Interviewer: The target is a DUF4404 family protein from Porticoccaceae.

Target sequence: MTSEDLKTQIQELRQQLEYASKTDSHVKDMFGSLMEDIVVLATQGPEEVDAEGVKDQLEQRATDFENRHPRIASLMRQLMDLLAKMGI

Starting minibinder: SSEEEIEERLEEKKEILEELVDAIMDIFEEVLGIDPRLIRRVKRILYRLVDKIIEALARIYRHHHHSEEDEEELREYKQLFLQLAFGGPFVQ

Backbone model:
Amino acid sequence: MTSEDLKTQIQELRQQLEYASKTDSHVKDMFGSLMEDIVVLATQGPEEVDAEGVKDQLEQRATDFENRHPRIASLMRQLMDLLAKMGI
Amino acid sequence: SSEEEIEERLEEKKEILEELVDAIMDIFEEVLGIDPRLIRRVKRILYRLVDKIIEALARIYRHHHHSEEDEEELREYKQLFLQLAFGGPFVQ
């Protein structure tokens, strides 16, 4: 039941990302840049990188993304809520 | 209602998280066209975070007294996992 809800939400996320990528040429670069920055944080630790500066950039980019694509942000929150209900 | 039940619950949650990783990363690669090399790096990190999340849950499930440190560690790993899996931070 909750697994089927998760699959449903993932399918909706795919559709919304398809639509967003066709209507906003920056979506790929936004996600790519965010993923590269997060990889740096996750693999090198805060001592190697200006962690506060990187964290501020991530928060700014997340805010910009939410303003441009509120439906996608909402779906991501719904996925997080589903995981919490499953005990994760 | 024993160690077997705890292990089964932990394995079920691990499978859910790993399937989520695969599904989201497939979308990023197939739909957004993100570089497969970056996708592989992120998947590796996400699987390691899944292991950390499961380890923290195991300590919480088996712990006889509550530990604020274990719960905070779990929250931090989950937050990083979600930030990386969805390509951006979400403040909760």
């Amino acid at each position: 039941m909750t697994s089927e809800d998760l699959k449903t939400q993932i399918q909706e996320l795919r559709q919304q990302l398809e639509y967003a990528s066709k209507t906003d040429s920056h979506v790929k670069d936004m996600f790519g840049s965010l993923m590269e920055d997060i990889v740096v944080l996750a693999t090198q630790g805060p001592e190697e990188v200006d962690a506060e500066g990187v964290k501020d950039q991530l928060e700014q980019r997340a805010t910009d993304f939410e303003n441009r694509h509120p439906r996608i942000a909402s779906l991501m929150r719904q996925l997080m809520d589903l995981l919490a209900k499953m005990g994760i | 209602s024993s160690e077997e039940e705890i292990e089964e619950r932990l394995e079920e949650k691990k499978e859910i998280l790993e399937e989520l990783v695969d599904a989201i990363m497939d979308i990023f690669e197939e739909v957004l066209g993100i570089d497969p090399r970056l996708i592989r790096r992120v998947k590796r990190i996400l699987y390691r975070l899944v292991d950390k999340i499961i380890e923290a849950l195991a300590r919480i499930y088996r712990h006889h007294h509550h530990s604020e440190e274990d719960e905070e560690e779990l929250r931090e790993y989950k937050q990083l996992f979600l930030q990386l899996a969805f390509g951006g931070p979400f403040v909760q």

Designer: All structures and binding effects here come from computation, not measurement.

Interviewer: What does Leu82→Gly/Phe86→Leu do to the starting binder?

Designer: It comes out level in the prediction. Leu86 keeps the phenylalanine's contacts with target Met76, Leu79 and Met80, so an aromatic ring seems optional there. Gly82 only grazes target Met80, which Leu82 rested against. The starting design remains the parent, on which the next variant is built.

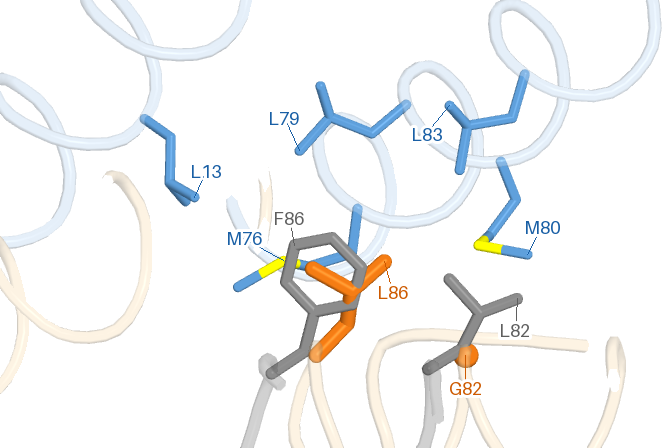
Phe86→Leu/Leu82→Gly near target Met76, Leu79 and Met80, with old side chains gray, new ones orange and target residues blue. Dashes in these pictures mark polar contacts in a single prediction; some don't hold up in repeat predictions, and the text doesn't count them.

Interviewer: And Leu17→Met/Gln92→His?

Designer: The prediction hardly moves, and neither is kept. Met17, in the first helix, lies against target Ile88 as leucine did, one flexible hydrophobic side chain replacing another. At the binder's tail, neither Gln92 nor His92 has a lasting contact.

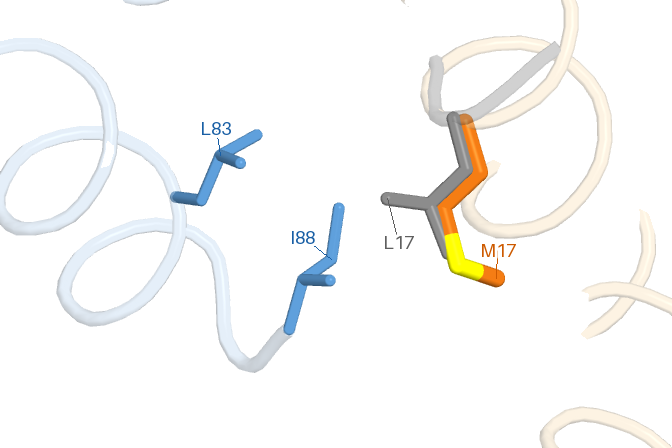
Leu17→Met beside target Leu83 and Ile88.

Interviewer: How about Val42→Tyr/Gly88→Met/Pro89→Trp?

Designer: That is a draw, so the parent stays. In the second helix, Tyr42 keeps valine's contact with target Met35 and adds Ile38 and Val39. In the tail, Met88 reaches target Phe31, Leu34 and Leu58, where glycine only brushed Leu34. Trp89 trades proline's contacts with target Leu58, Glu59 and Ala62 for Phe31 and Phe65. The bulk fits, but the extra contact brings no predicted gain.

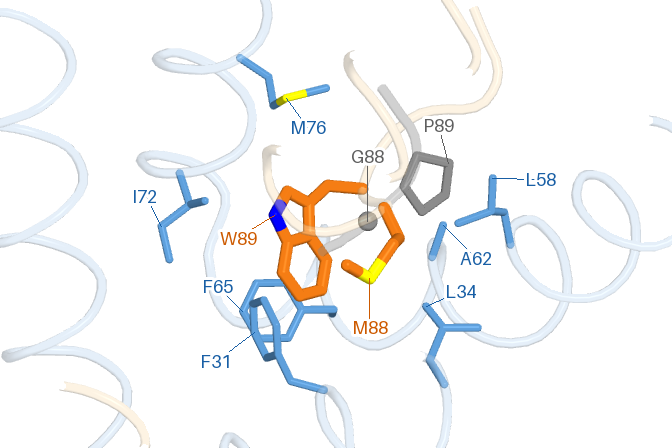
Pro89→Trp/Gly88→Met near target Phe31, Leu34, Leu58 and Phe65, with the old binder laid onto the new pose.

Interviewer: What happens with Leu32→Phe/Gly33→Leu/Lys78→Phe?

Designer: It comes out behind in the prediction and is dropped. Phe32 extends leucine's contacts with target Val27 and Phe31 to Leu17, Ser21 and Lys28. But Leu33 loses the glycine's backbone hydrogen bond to target Lys28, and Phe78, though touching target Leu83 and Ile88, loses the lysine's hydrogen bond to the Ile88 backbone. Those polar losses may outweigh the added packing.

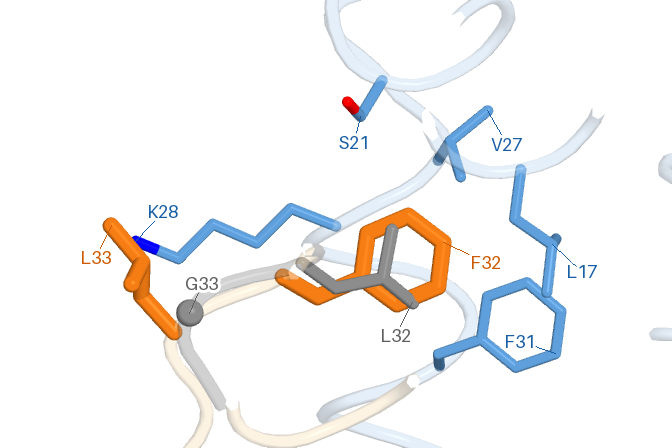
Leu32→Phe/Gly33→Leu near target Val27, Lys28 and Phe31.

Interviewer: What of Val31→Met/Val42→Glu?

Designer: This variant falls far behind, with no reliable placement on the target, and is discarded. In the parent, Val31 nestles among target Arg14, Leu17 and Glu18, and Val42 meets target Met35. Methionine may be too long for the first site, or a charge unwelcome at the second, but there are no new contacts to judge from.

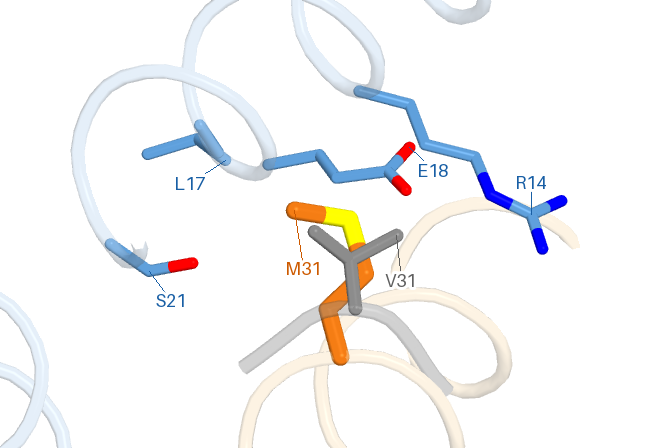
Val31→Met with target Arg14, Leu17, Glu18 and Ser21.

Interviewer: Where does Leu82→Ile/Phe90→Val land?

Designer: About even with the parent, which stands. Ile82, in the third helix, preserves the contact with target Met80. Val90 still touches target Met76 and Met80, and exchanges Ala73 for Arg77. The tail apparently manages without a large ring here.

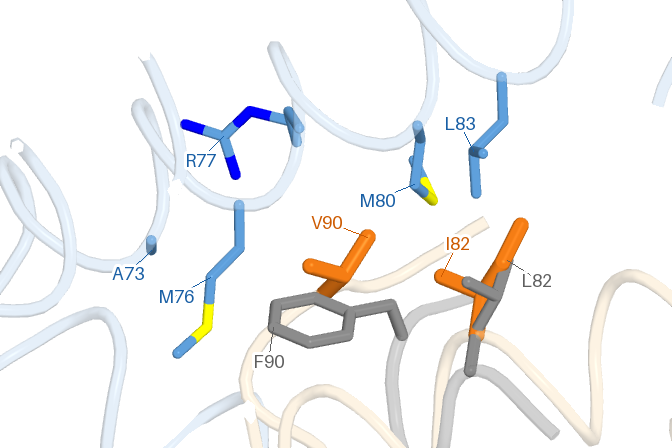
Phe90→Val/Leu82→Ile near target Met76, Arg77 and Met80.

Interviewer: And Phe28→Tyr/Leu57→Met?

Designer: The pair comes out ahead in the prediction and becomes the parent. Tyr28 sits against target Leu17, Phe31 and Met35, just as phenylalanine did, and its hydroxyl shows no new hydrogen bond to the target. Met57 skims target Gly87 and Ile88, where leucine had no stable contact. Such small differences don't explain the gain.

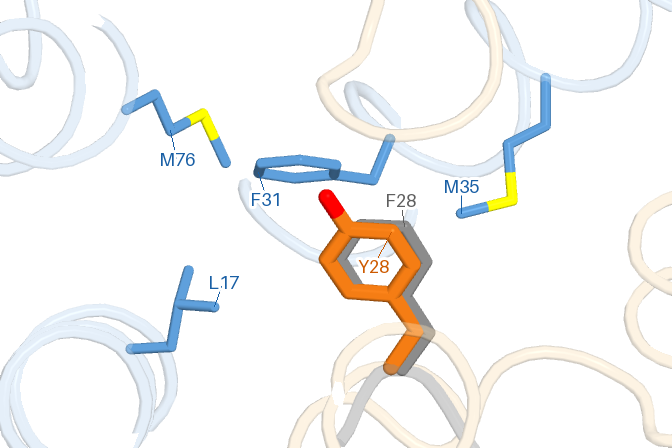
Phe28→Tyr among target Leu17, Phe31 and Met35.

Interviewer: What does Leu32→Lys/Leu38→Phe give?

Designer: A large predicted setback, without a dependable pose, so both are left out. The parent's Leu32 occupies a hydrophobic patch of target Leu17, Val27 and Phe31, where lysine's charge would probably be costly. Leu38 lies on target Met35 and Glu36, and a rigid ring there could also be responsible.

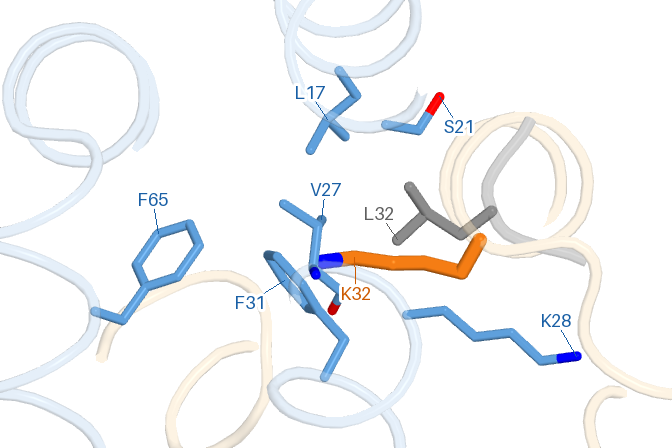
Leu32→Lys near target Leu17, Val27 and Phe31, with the variant laid onto the earlier design's pose.

Interviewer: How does Val31→Tyr/Gly88→Phe fare?

Designer: It trails the parent and isn't kept. Tyr31 hydrogen-bonds to target Arg14 and, through the backbone, to Ser21, but gives up valine's contact with Leu17. Phe88 settles on target Ala62 and Phe65, where glycine only skirted Ile38 and Ala62. Meanwhile, binder Glu30 loses its salt bridge to target Arg14. The tyrosine may disturb that pairing, though Phe88 could share the cost.

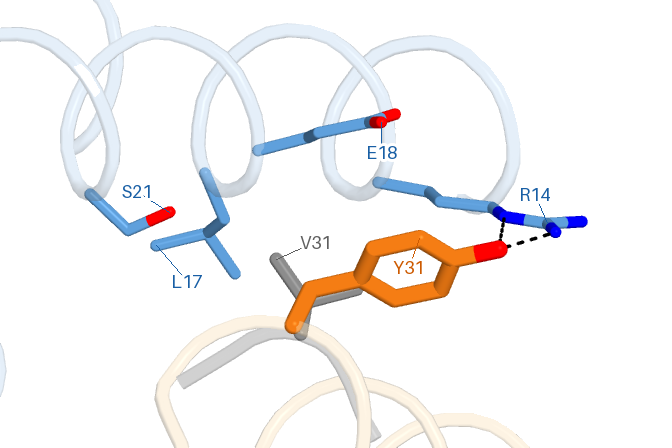
Val31→Tyr beside target Arg14, Leu17, Glu18 and Ser21.

Interviewer: What about Leu38→Val/Ile45→Leu?

Designer: No real change is predicted, and the parent holds. Val38 keeps target Met35 and swaps Glu36 for Val39. Leu45 keeps target Ala42 but leaves Val39 and Thr43 for Pro46, which binder Arg48, Leu49 and Lys52 now touch too. The second helix seems to tolerate such aliphatic exchanges by shifting its contacts.

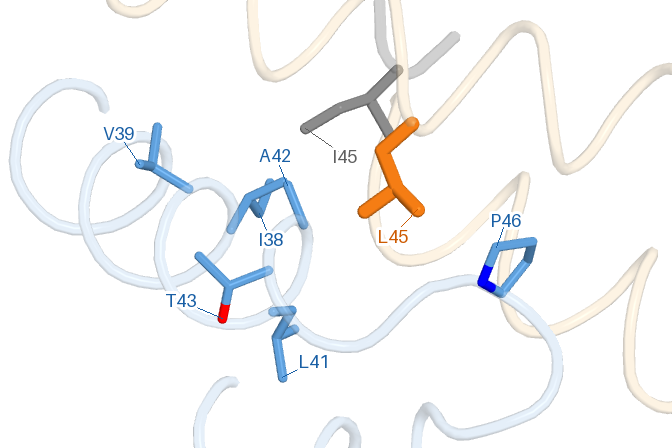
Ile45→Leu near target Val39, Ala42, Thr43 and Pro46.

Interviewer: And Gly33→Ala/Gln83→Glu?

Designer: The prediction puts it far behind, with no trustworthy pose, and it is set aside. Gly33, in the loop after the first helix, makes the backbone hydrogen bond to target Lys28. Glycine allows backbone angles that other residues resist, which might explain why both variants replacing it do poorly. Neither isolates it, though, and here a charge also arrives where Gln83 lightly touched target Ile38.

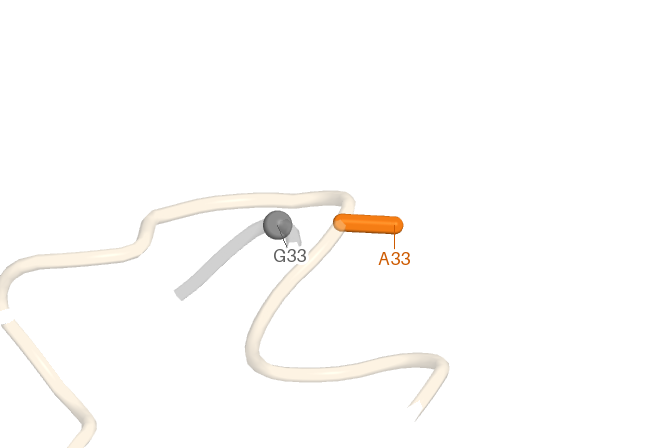
Gly33→Ala with the variant laid onto the earlier design's pose, and no target residue close enough to be drawn.

Interviewer: What comes of Leu17→Tyr/Tyr28→Leu?

Designer: It comes out behind, so the parent is unchanged. Leu28 holds target Phe31 and Met35 but no longer reaches the target's Leu17, suggesting that a ring spans this patch better. Tyr17 retains the contact with target Ile88, while binder Lys13 shifts its hydrogen bond from the backbone of target Met86 to that of Gly87. Either substitution could matter.

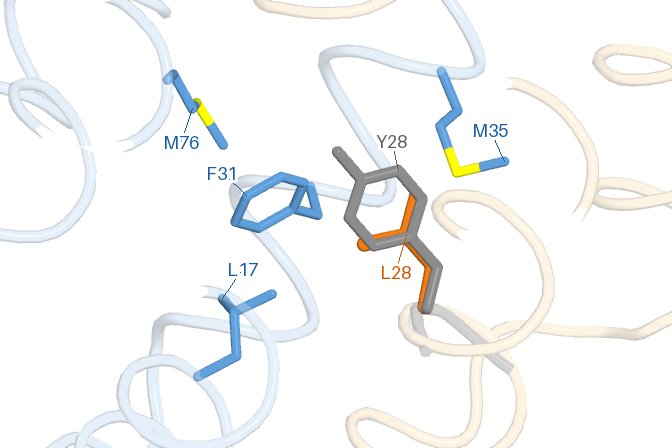
Tyr28→Leu among target Leu17, Phe31 and Met35.

Interviewer: How does Leu82→Phe/Pro89→Val/Phe90→Ala compare?

Designer: It moves ahead in the prediction, and all three carry forward. Phe82 adds target Leu83 to the Met80 contact. Val89 leaves proline's spot at target Ala62 for Phe65, Ala73 and Met76, the surface that Phe90 covered in the parent, while Ala90 touches Ala73 and Arg77. The smaller residue at 90 may let valine settle there, but the gain belongs to the set.

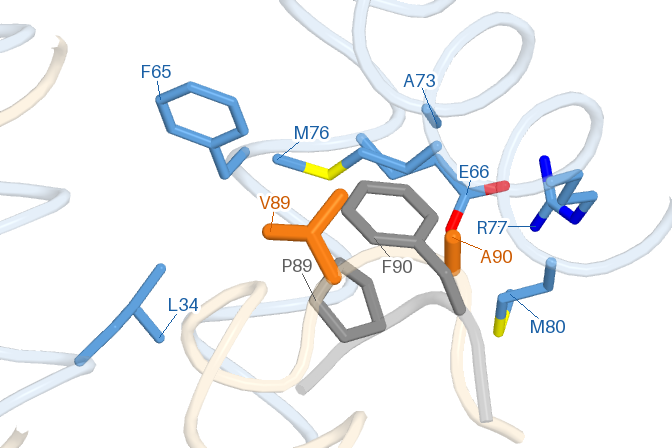
Phe90→Ala/Pro89→Val near target Phe65, Ala73, Met76 and Arg77.

Interviewer: What does Ile27→Glu/Val42→Ala do?

Designer: This variant comes out ahead and takes over as parent. Glu27 lies along target Arg14, as isoleucine did, and adds a hydrogen bond to its backbone. An acid plausibly suits that positive neighbor, although no new salt bridge appears. Ala42 has only glancing contact with target Met35 and Val39, where valine rested on Met35. Elsewhere, binder Val31 gains a backbone hydrogen bond to target Ser21, and binder Val89 reaches target Phe31, so a slight reseating may contribute.

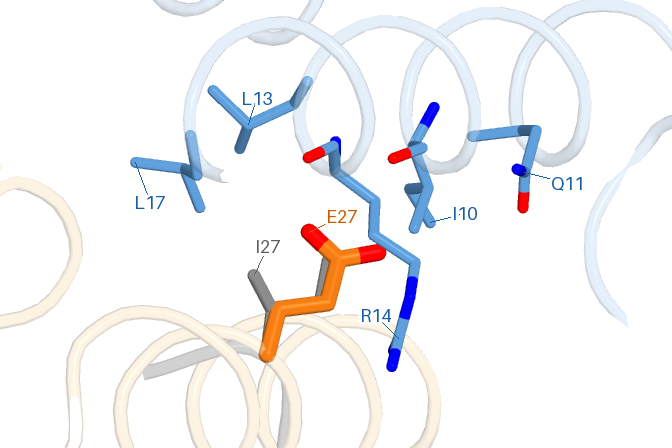
Ile27→Glu beside target Ile10, Arg14 and Leu17.

Interviewer: And Lys13→Leu/Glu27→Arg/Arg41→Gly?

Designer: It drops far behind, with no credible pose, and is rejected. Leucine cannot make Lys13's side-chain hydrogen bond to the backbone of target Met86. Arg27 would put a positive charge beside target Arg14. Gly41 removes the side chain that touched target Val39 and may loosen the second helix. Any of these could hurt.

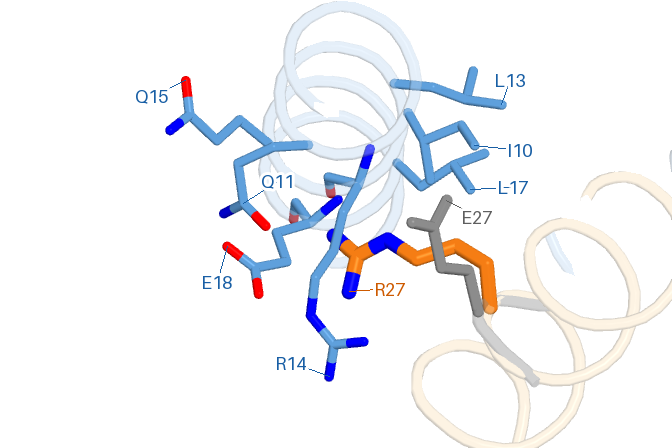
Glu27→Arg near target Arg14, with the variant laid onto the earlier design's pose.

Interviewer: What happens with Leu84→Ile/Phe86→Ile?

Designer: The parent stays, because this one finishes far behind in the prediction. Ile84 still meets target Ile38, but Ile86 loses target Leu79, keeping Met76 and Met80. The hydrogen bonds from binder Glu27 to target Arg14 and binder Val31 to target Ser21 also disappear. Leucine was tolerated at 86 in an earlier parent, so isoleucine's branching near the backbone may fit poorly, though the pair can't be separated.

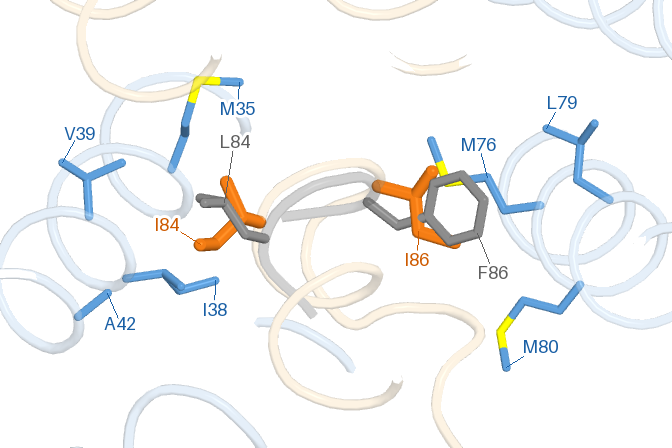
Phe86→Ile/Leu84→Ile near target Ile38, Met76, Leu79 and Met80.

Interviewer: And Val31→Ile/Leu84→Val?

Designer: It roughly ties and isn't adopted. Ile31 keeps valine's contacts with target Arg14, Leu17 and Glu18 and the backbone hydrogen bond to Ser21, while Val84 still touches target Ile38. Binder Glu27 loses its hydrogen bond without an evident net cost, so that bond may not be essential. Tolerance of branched valine at 84 also points toward position 86 in the previous setback.

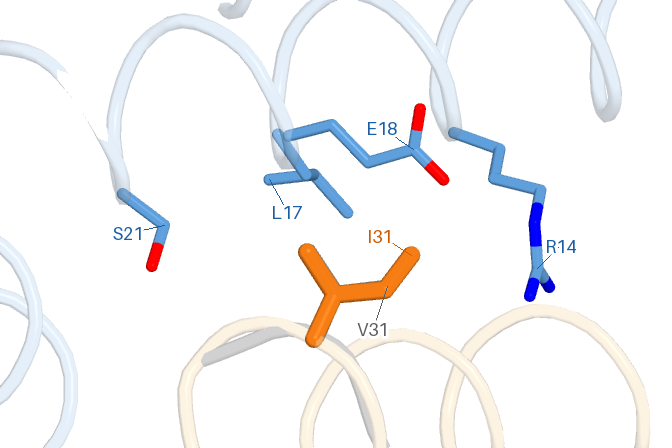
Val31→Ile among target Arg14, Leu17, Glu18 and Ser21.

Interviewer: Which design is best overall?

Designer: The one carrying Ile27→Glu/Phe28→Tyr/Val42→Ala/Leu57→Met/Leu82→Phe/Pro89→Val/Phe90→Ala. It comes out far ahead of the start in the prediction, with a confidently modelled interface.

Final sequence: SSEEEIEERLEEKKEILEELVDAIMDEYEEVLGIDPRLIRRAKRILYRLVDKIIEAMARIYRHHHHSEEDEEELREYKQLFFQLAFGGVAVQ

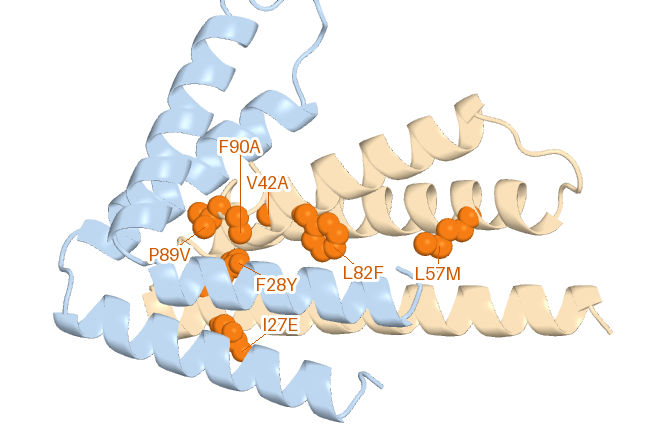
The whole final complex, with the target pale blue, the binder pale orange and side chains that differ from the start as orange spheres.

Interviewer: What does this target want from a binder?

Designer: The predictions favor hydrophobic side chains of suitable shape, edged by polar contacts. On the binder's first helix, that means an aromatic at 28 and leucine at 32 against target Leu17 and Phe31, valine or isoleucine at 31, and acids at 27 and 30 beside target Arg14. Gly33 looks worth preserving, as do Lys13 and Lys78, which hydrogen-bond to the backbone at the target's C-terminal end.

Aliphatic residues suit binder positions 38, 45 and 84, facing the target stretch from Met35 to Ala42. Against target Met76, Leu79 and Met80, position 86 takes phenylalanine or leucine. Position 82 is permissive, but the best design combines Phe82 with compact Val89 and Ala90, covering target Phe65, Ala73, Met76 and Leu83.

The predictions disfavor variants with charge at 32 or 42, arginine at 27, long or bulky residues at 31, or isoleucine at 86. Each came with other substitutions, so these cautions are inferences. Adding bulk just to touch more of the target brings no dependable predicted gain.